# Tuning a minibinder against a Kosmotoga anti-sigma-factor antagonist

The target is an anti-sigma-factor antagonist from Kosmotoga, or possibly one domain of it.

Target sequence: MFSFKVVDEKFAIISVEERSRITGKIPAEFKKWFESKKLDTYKAVILDGRNIEFVDSMGIASFISLYKILSQKNIPFAVCGLNSEVRNLFKLLKLDKIFVMDCNSPEDFIKNLGDDSHD

Starting minibinder, 88 residues: QRRAARRRVRRYAKAFIKALRGGGDPGPYMIYFSYAAMEVPEDDELLDLWSQIDEALRGLTDDDESIERVIDLAEEFLALAEARSREQ

Co-folded model of the target and the binder:
Amino acid sequence: MFSFKVVDEKFAIISVEERSRITGKIPAEFKKWFESKKLDTYKAVILDGRNIEFVDSMGIASFISLYKILSQKNIPFAVCGLNSEVRNLFKLLKLDKIFVMDCNSPEDFIKNLGDDSHD
Amino acid sequence: QRRAARRRVRRYAKAFIKALRGGGDPGPYMIYFSYAAMEVPEDDELLDLWSQIDEALRGLTDDDESIERVIDLAEEFLALAEARSREQ
């Protein structure tokens, strides 16, 4: 099951509740879940991938669906903490050109966004 | 709706296979194929076959045998999806 929390009233961090394989019926369930959460109202959305053990290509397609919704409003989408096997699949599919994937954690990503933002 | 999803599966499976055979970049077509496949009604045999496609994709190399394995599985997925469509 997926959950999210809000940081600084601006950033949504999506988490996976337990170590999970994003396969089978889960990709479609994830899509229905995030469509119900109005994630396109935040300043950035981060998927914390530290509990993701495996993602199949349908799982990746569900992440792309979220990216497309967010990109329509110019909201950054990051996927952090992916293990090497999952990251290699993303690179095979050239998704490293689309997603921010070089963050170790949601906190690191949020910190880097703040560094680029000046008052 | 369902008919549109089935047409997208056919379109993108064929484009994906063509890219693999022609040495083009199959990545964009795999993304579209995955998206279309996710929208086809749940079917345990289709989901099992997709798992095999995904496993073969992860093992993909420059070898012709590796490429043909992915193609064979994608063609099997398309054929099964079309057969399910005719059964209603």
């Amino acid at each position: 099951m997926f959950s999210f929390k809000v940081v600084d009233e601006k950033f949504a961090i999506i988490s996976v509740e337990e170590r999970s394989r994003i396969t089978g019926k889960i990709p479609a369930e994830f899509k229905k879940w995030f469509e119900s959460k109005k994630l396109d109202t935040y300043k950035a959305v981060i998927l914390d991938g530290r509990n993701i053990e495996f993602v199949d290509s349908m799982g990746i397609a569900s992440f792309i669906s979220l990216y497309k919704i967010l990109s329509q409003k110019n909201i950054p989408f990051a996927v952090c903490g992916l293990n090497s096997e999952v990251r290699n699949l993303f690179k095979l599919l050239k998704l490293d050109k689309i997603f921010v994937m070089d963050c170790n954690s949601p906190e690191d990503f949020i910190k880097n966004l703040g560094d680029d933002s000046h008052d | 709706q369902r008919r549109a999803a089935r047409r997208r599966v056919r379109r993108y499976a064929k484009a994906f296979i063509k890219a693999l055979r022609g040495g083009g970049d199959p990545g964009p077509y795999m993304i579209y194929f995955s998206y279309a496949a996710m929208e086809v009604p749940e079917d345990d045999e289709l989901l099992d076959l997709w798992s095999q496609i995904d496993e073969a994709l992860r093992g993909l190399t420059d070898d012709d045998e590796s490429i043909e394995r992915v193609i064979d599985l994608a063609e099997e997925f398309l054929a099964l999806a079309e057969a399910r469509s005719r059964e209603q």

The target's site spans helices and loops. It combines hydrophobic side chains (F54, M58, I64, L93) with polar S57 and charged K25 and D56. The binder meets it mainly through helices 2 and 3.

All structures and effects on binding here are computational predictions, not measurements. Each candidate is built from and compared with the baseline, the best design so far.

## Candidate 1: I31L + S34A + E45D

On binder helix 2, I31 touches target I64 and S34 hydrogen-bonds to target S57; E45, on helix 3, has no steady partner. How does this candidate stack up against the starting design?

Result: Ahead in predicted binding, so it becomes the baseline. L31 reaches target I60 and I64, A34 rests against S57 and M58, and D45 stays unengaged. Broader nonpolar contact may help, though no single mutation can be credited.

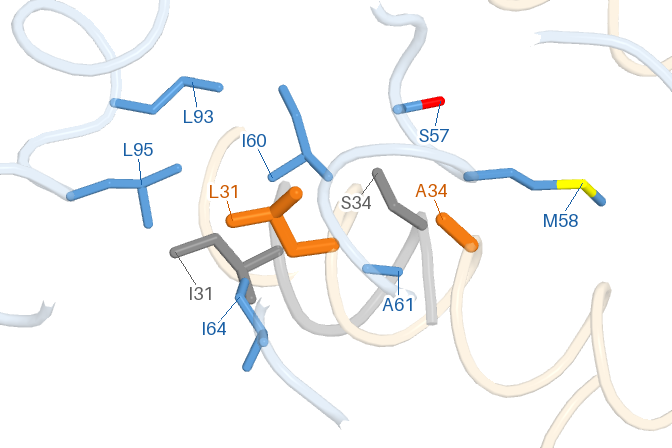
S34A and I31L near target S57, M58, I60 and I64, with old side chains gray, new ones orange and target residues blue. Here and below, any dashes link polar atoms that lie close in one sampled model; the text goes by what most predictions agree on, which may be fewer bonds.

## Candidate 2: W50Y + R58F

On binder helix 3, W50 hydrogen-bonds to target S57 and touches M58; R58 lies against target F54 and hydrogen-bonds to V55's backbone. True or false: these mutations weaken binding?

Result: True, predicted binding is far weaker. Y50 keeps both partners, but F58 shifts to target L89. Phenylalanine's side chain cannot supply the hydrogen bond, which may contribute.

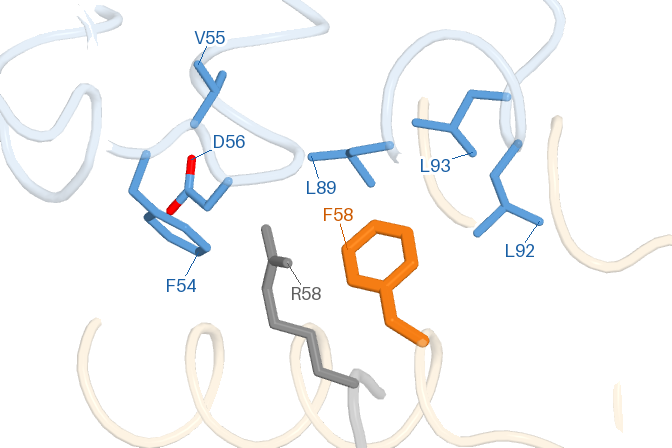
R58F near target F54, V55 and L89.

## Candidate 3: L47E + R58L

On binder helix 3, L47 touches target G24 and K25, while R58 holds F54 and V55. How would these mutations change engagement?

Result: They greatly weaken predicted engagement. The binder cannot be placed reliably, so lost leucine packing and lost arginine hydrogen bonding are only possible causes.

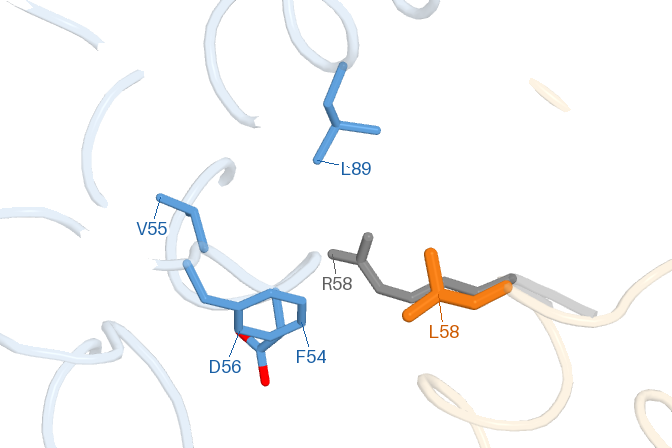
R58L overlaid on the baseline pose, near target F54 and V55.

## Candidate 4: M30L

Binder M30, on helix 2, only grazes target S57. Should you expect leucine to leave binding intact, or change it?

Result: Change it, for the better, the prediction says; M30L is carried forward. L30 settles against target S57. A less flexible, branched side chain may suit this position.

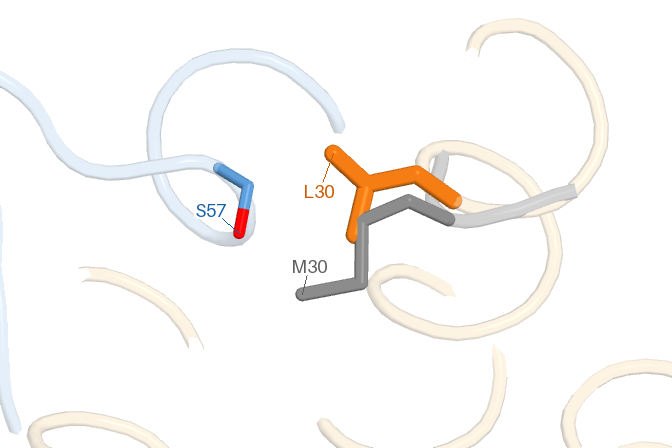
M30L beside target S57.

## Candidate 5: L30I

Binder L30 rests against target S57, and isoleucine moves its branch nearer the backbone. How does L30I compare with the baseline?

Result: Roughly level in predicted binding, so L30 stays. I30 only brushes target S57, binder Y35 loses target S65, and binder E42 loses its salt bridge to K25. None of those contacts seems decisive here.

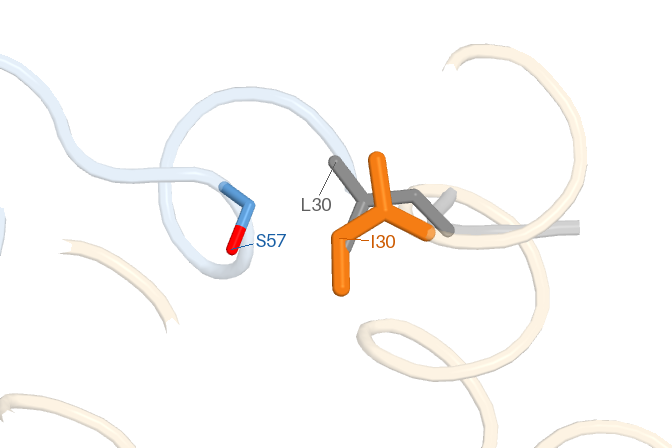
L30I beside target S57.

## Candidate 6: E42D + W50H + R58Y

Binder loop residue E42 pairs with target K25, while W50 engages target S57 and M58, and R58 engages F54 and V55. True or false: this candidate binds less well than the baseline?

Result: True, far less well by prediction. No dependable bound arrangement emerges. Disturbing several contact points together may be too much.

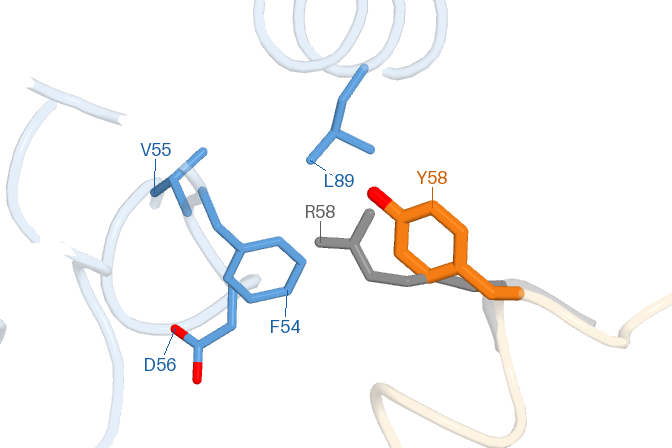
R58Y overlaid on the baseline pose, near target F54 and V55.

## Candidate 7: T61I

Binder T61 sits in a loop, without lasting target contact. How would isoleucine change engagement?

Result: It sharply weakens modelled engagement. Yet I61 reaches target L92, and binder L30 and L47 gain target L93 and M58, respectively. These contacts do not explain the loss; perhaps the loop prefers polar threonine.

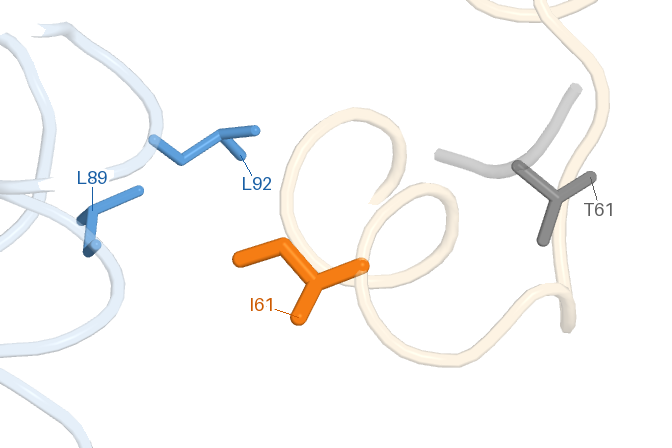
T61I near target L89 and L92, with the old binder overlaid on the new pose.

## Candidate 8: G27I + Y35E

On binder helix 2, G27 has no steady partner and Y35 leans on target K31 and S65. Should you expect binding to hold steady or change?

Result: Predicted binding changes for the better, and both mutations join the baseline. I27 meets target L93, and E35 forms a salt bridge with target K68. Binder M38 gains target A61, although L31 loosens from target I64 and binder D54 sits near like-charged D56. The hydrophobic contact, the charge pair or a steadier helix without glycine could each contribute.

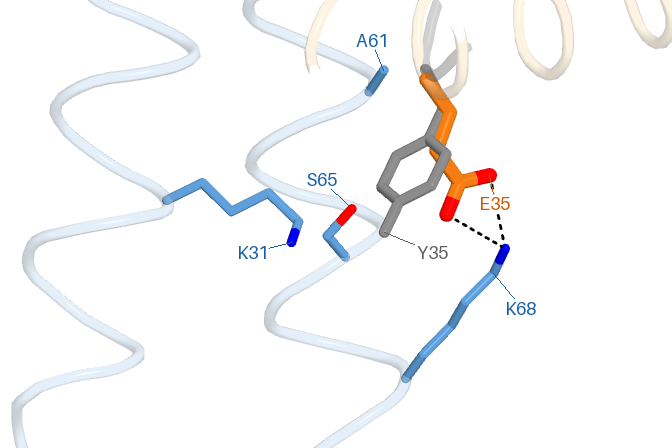
Y35E near target K31, S65 and K68.

## Candidate 9: A37L

Binder A37, on helix 2, just brushes target M58. How does the larger leucine stack up against the baseline?

Result: Far behind in predicted binding. L37 presses on target M58 and binder L31 regains I64, but W50 trades its hydrogen bond to target S57 for simple contact, and L47 loses target G24. The bulk may displace useful neighbouring interactions.

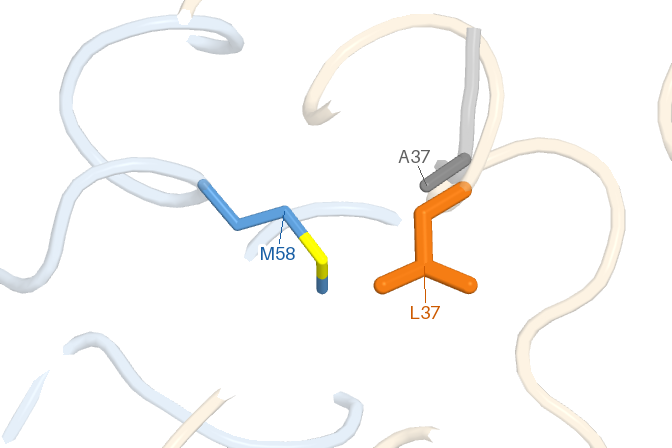
A37L beside target M58.

## Candidate 10: L30F + W50Y

Binder L30 touches target S57; W50 hydrogen-bonds to that serine and touches target M58. True or false: this pair falls short of the baseline?

Result: True, predicted binding is much poorer. Both new residues keep those contacts, and binder A34 gains contact with S57, so the contacts leave the drop unexplained.

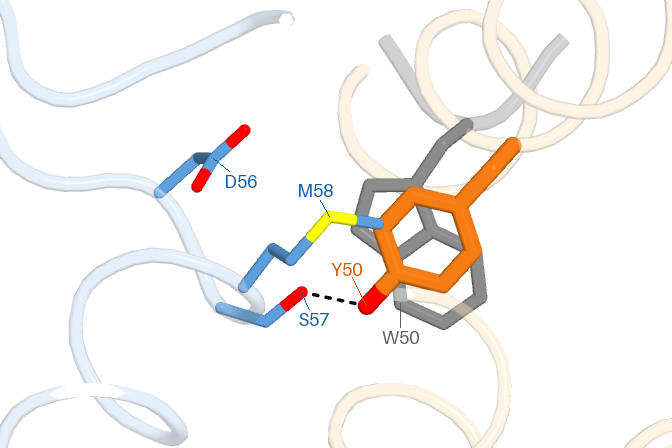
W50Y near target D56, S57 and M58.

## Candidate 11: W50Y

Here only binder W50, the partner of target S57 and M58, changes. How would tyrosine affect engagement?

Result: It weakens predicted engagement. Y50 keeps both interactions and binder A34 gains target M58, but tryptophan's larger ring may fit better. The steeper fall in candidate 10 suggests that L30F adds a cost there.

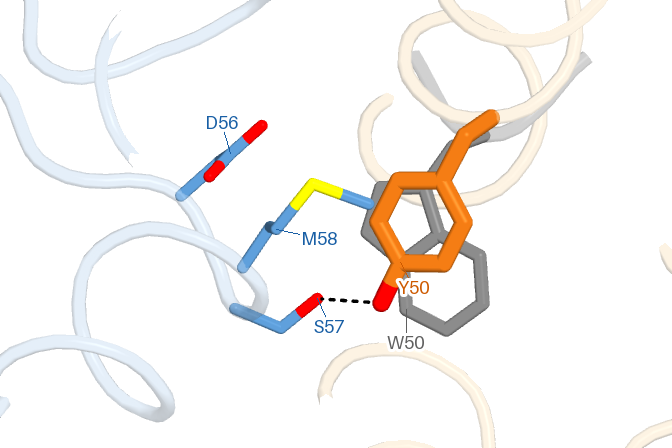
W50Y beside target D56, S57 and M58.

## Candidate 12: L31V

Binder L31, on helix 2, now skims target S57, I60, A61 and I64. Should you expect valine to preserve binding or alter it?

Result: Alter it, for the worse, by prediction. V31 makes firmer contact with target A61 and I64, which does not account for the decline. Valine's lower helix propensity might.

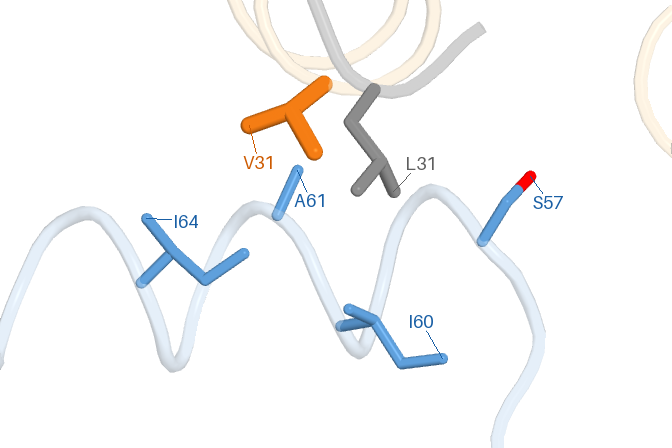
L31V near target S57, I60, A61 and I64.

## Candidate 13: M38I

Binder M38, on helix 2, nestles among target P27, A28, K31, M58, A61 and S62. How does M38I compare with the baseline?

Result: About level in predicted binding, so M38 stays. I38 keeps every partner except K31, and binder A34 gains target M58. The pocket appears to accept either hydrophobic side chain.

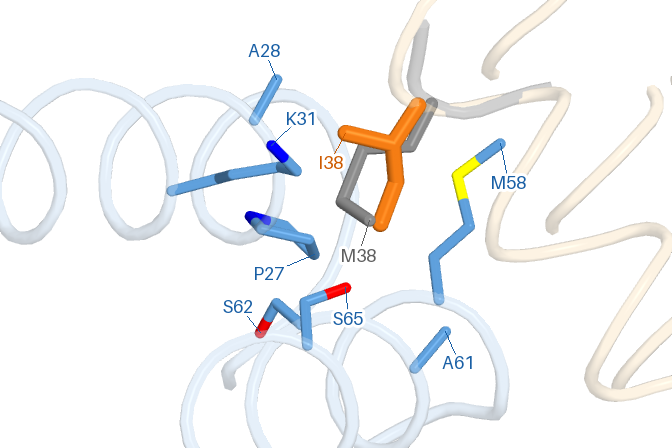
M38I among target P27, A28, K31, M58, A61 and S62.

## Candidate 14: E35Y + L47K

Binder E35 pairs with target K68, and L47 touches target G24 and K25. True or false: these mutations reduce binding?

Result: True, predicted binding falls steeply, with no trustworthy placement. Tyrosine cannot form the salt bridge, and lysine might repel target K25, but their effects are not separated.

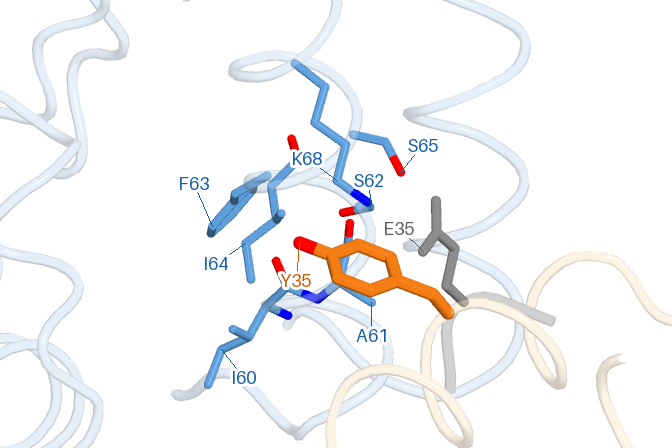
E35Y overlaid on the baseline pose, near target I64, S65 and K68.

## Candidate 15: A34E

Binder A34, on helix 2, lightly touches target S57, M58 and A61. How would glutamate change engagement?

Result: It greatly weakens computed engagement, and the binder's position becomes uncertain. This spot probably lacks room for a long, charged side chain.

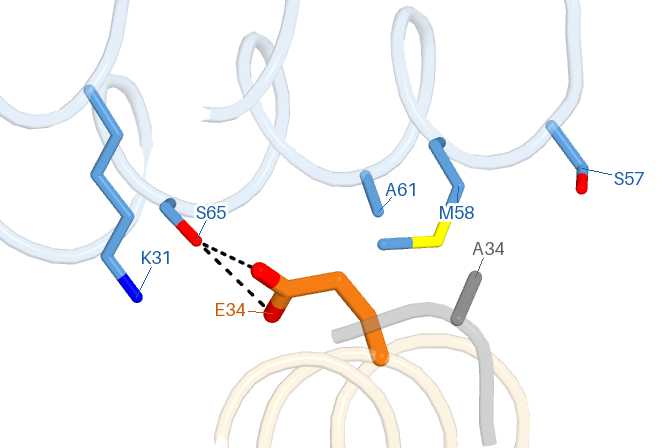
A34E near target S57, M58 and A61.

## Candidate 16: R21Q + E42D + W50Y

Binder R21, on helix 1, has no steady partner; E42 pairs with target K25, and W50 engages target S57 and M58. Should you expect binding to stay intact or change?

Result: Predicted binding changes much for the worse. Q21 stays unengaged and Y50 keeps its partners, but the shorter D42 loses target K25. The fall exceeds that of W50Y alone, implicating E42D, R21Q or both. Candidate 5 tolerates losing the same salt bridge, so that loss may not be the whole reason.

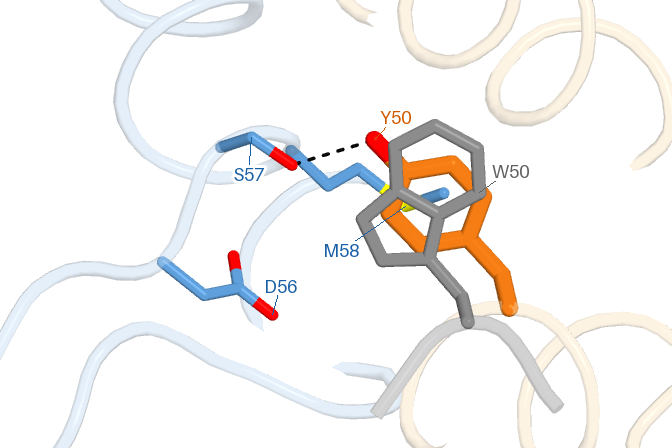
W50Y with target D56, S57 and M58.

## What this target wants from a binder

The best design is candidate 8, carrying G27I + M30L + I31L + S34A + Y35E + E45D. It is predicted to bind far better than the start, with a confidently modelled interface.

Final sequence: QRRAARRRVRRYAKAFIKALRGGGDPIPYLLYFAEAAMEVPEDDDLLDLWSQIDEALRGLTDDDESIERVIDLAEEFLALAEARSREQ

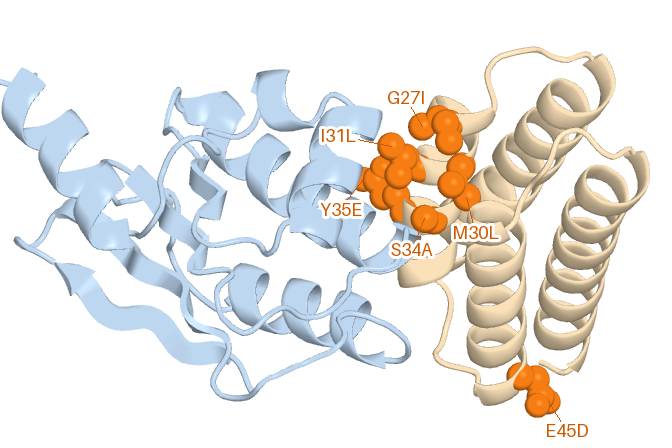
The final complex, with the target pale blue, the binder pale orange and side chains that differ from the start as orange spheres.

On binder helix 2, the predictions favor aliphatic residues at 27, 30 and 31, small alanines at 34 and 37, and methionine or isoleucine at 38, in the pocket beside target M58. Acidic residues meet the target's lysines in the best design: E35 pairs with K68, E39 with K31, and E42 and D44 with K25.

On helix 3, they favor keeping hydrophobic L47 against target G24 and K25, W50 and D54 hydrogen-bonded to target S57, and R58 reaching target F54 and V55's backbone. Of these, only W50 is tested alone.

The predictions argue against glutamate at binder position 34, leucine at 37, valine at 31, tyrosine at 50, isoleucine at 61 and probably phenylalanine at 30. Extra contacts alone do not ensure better predicted binding.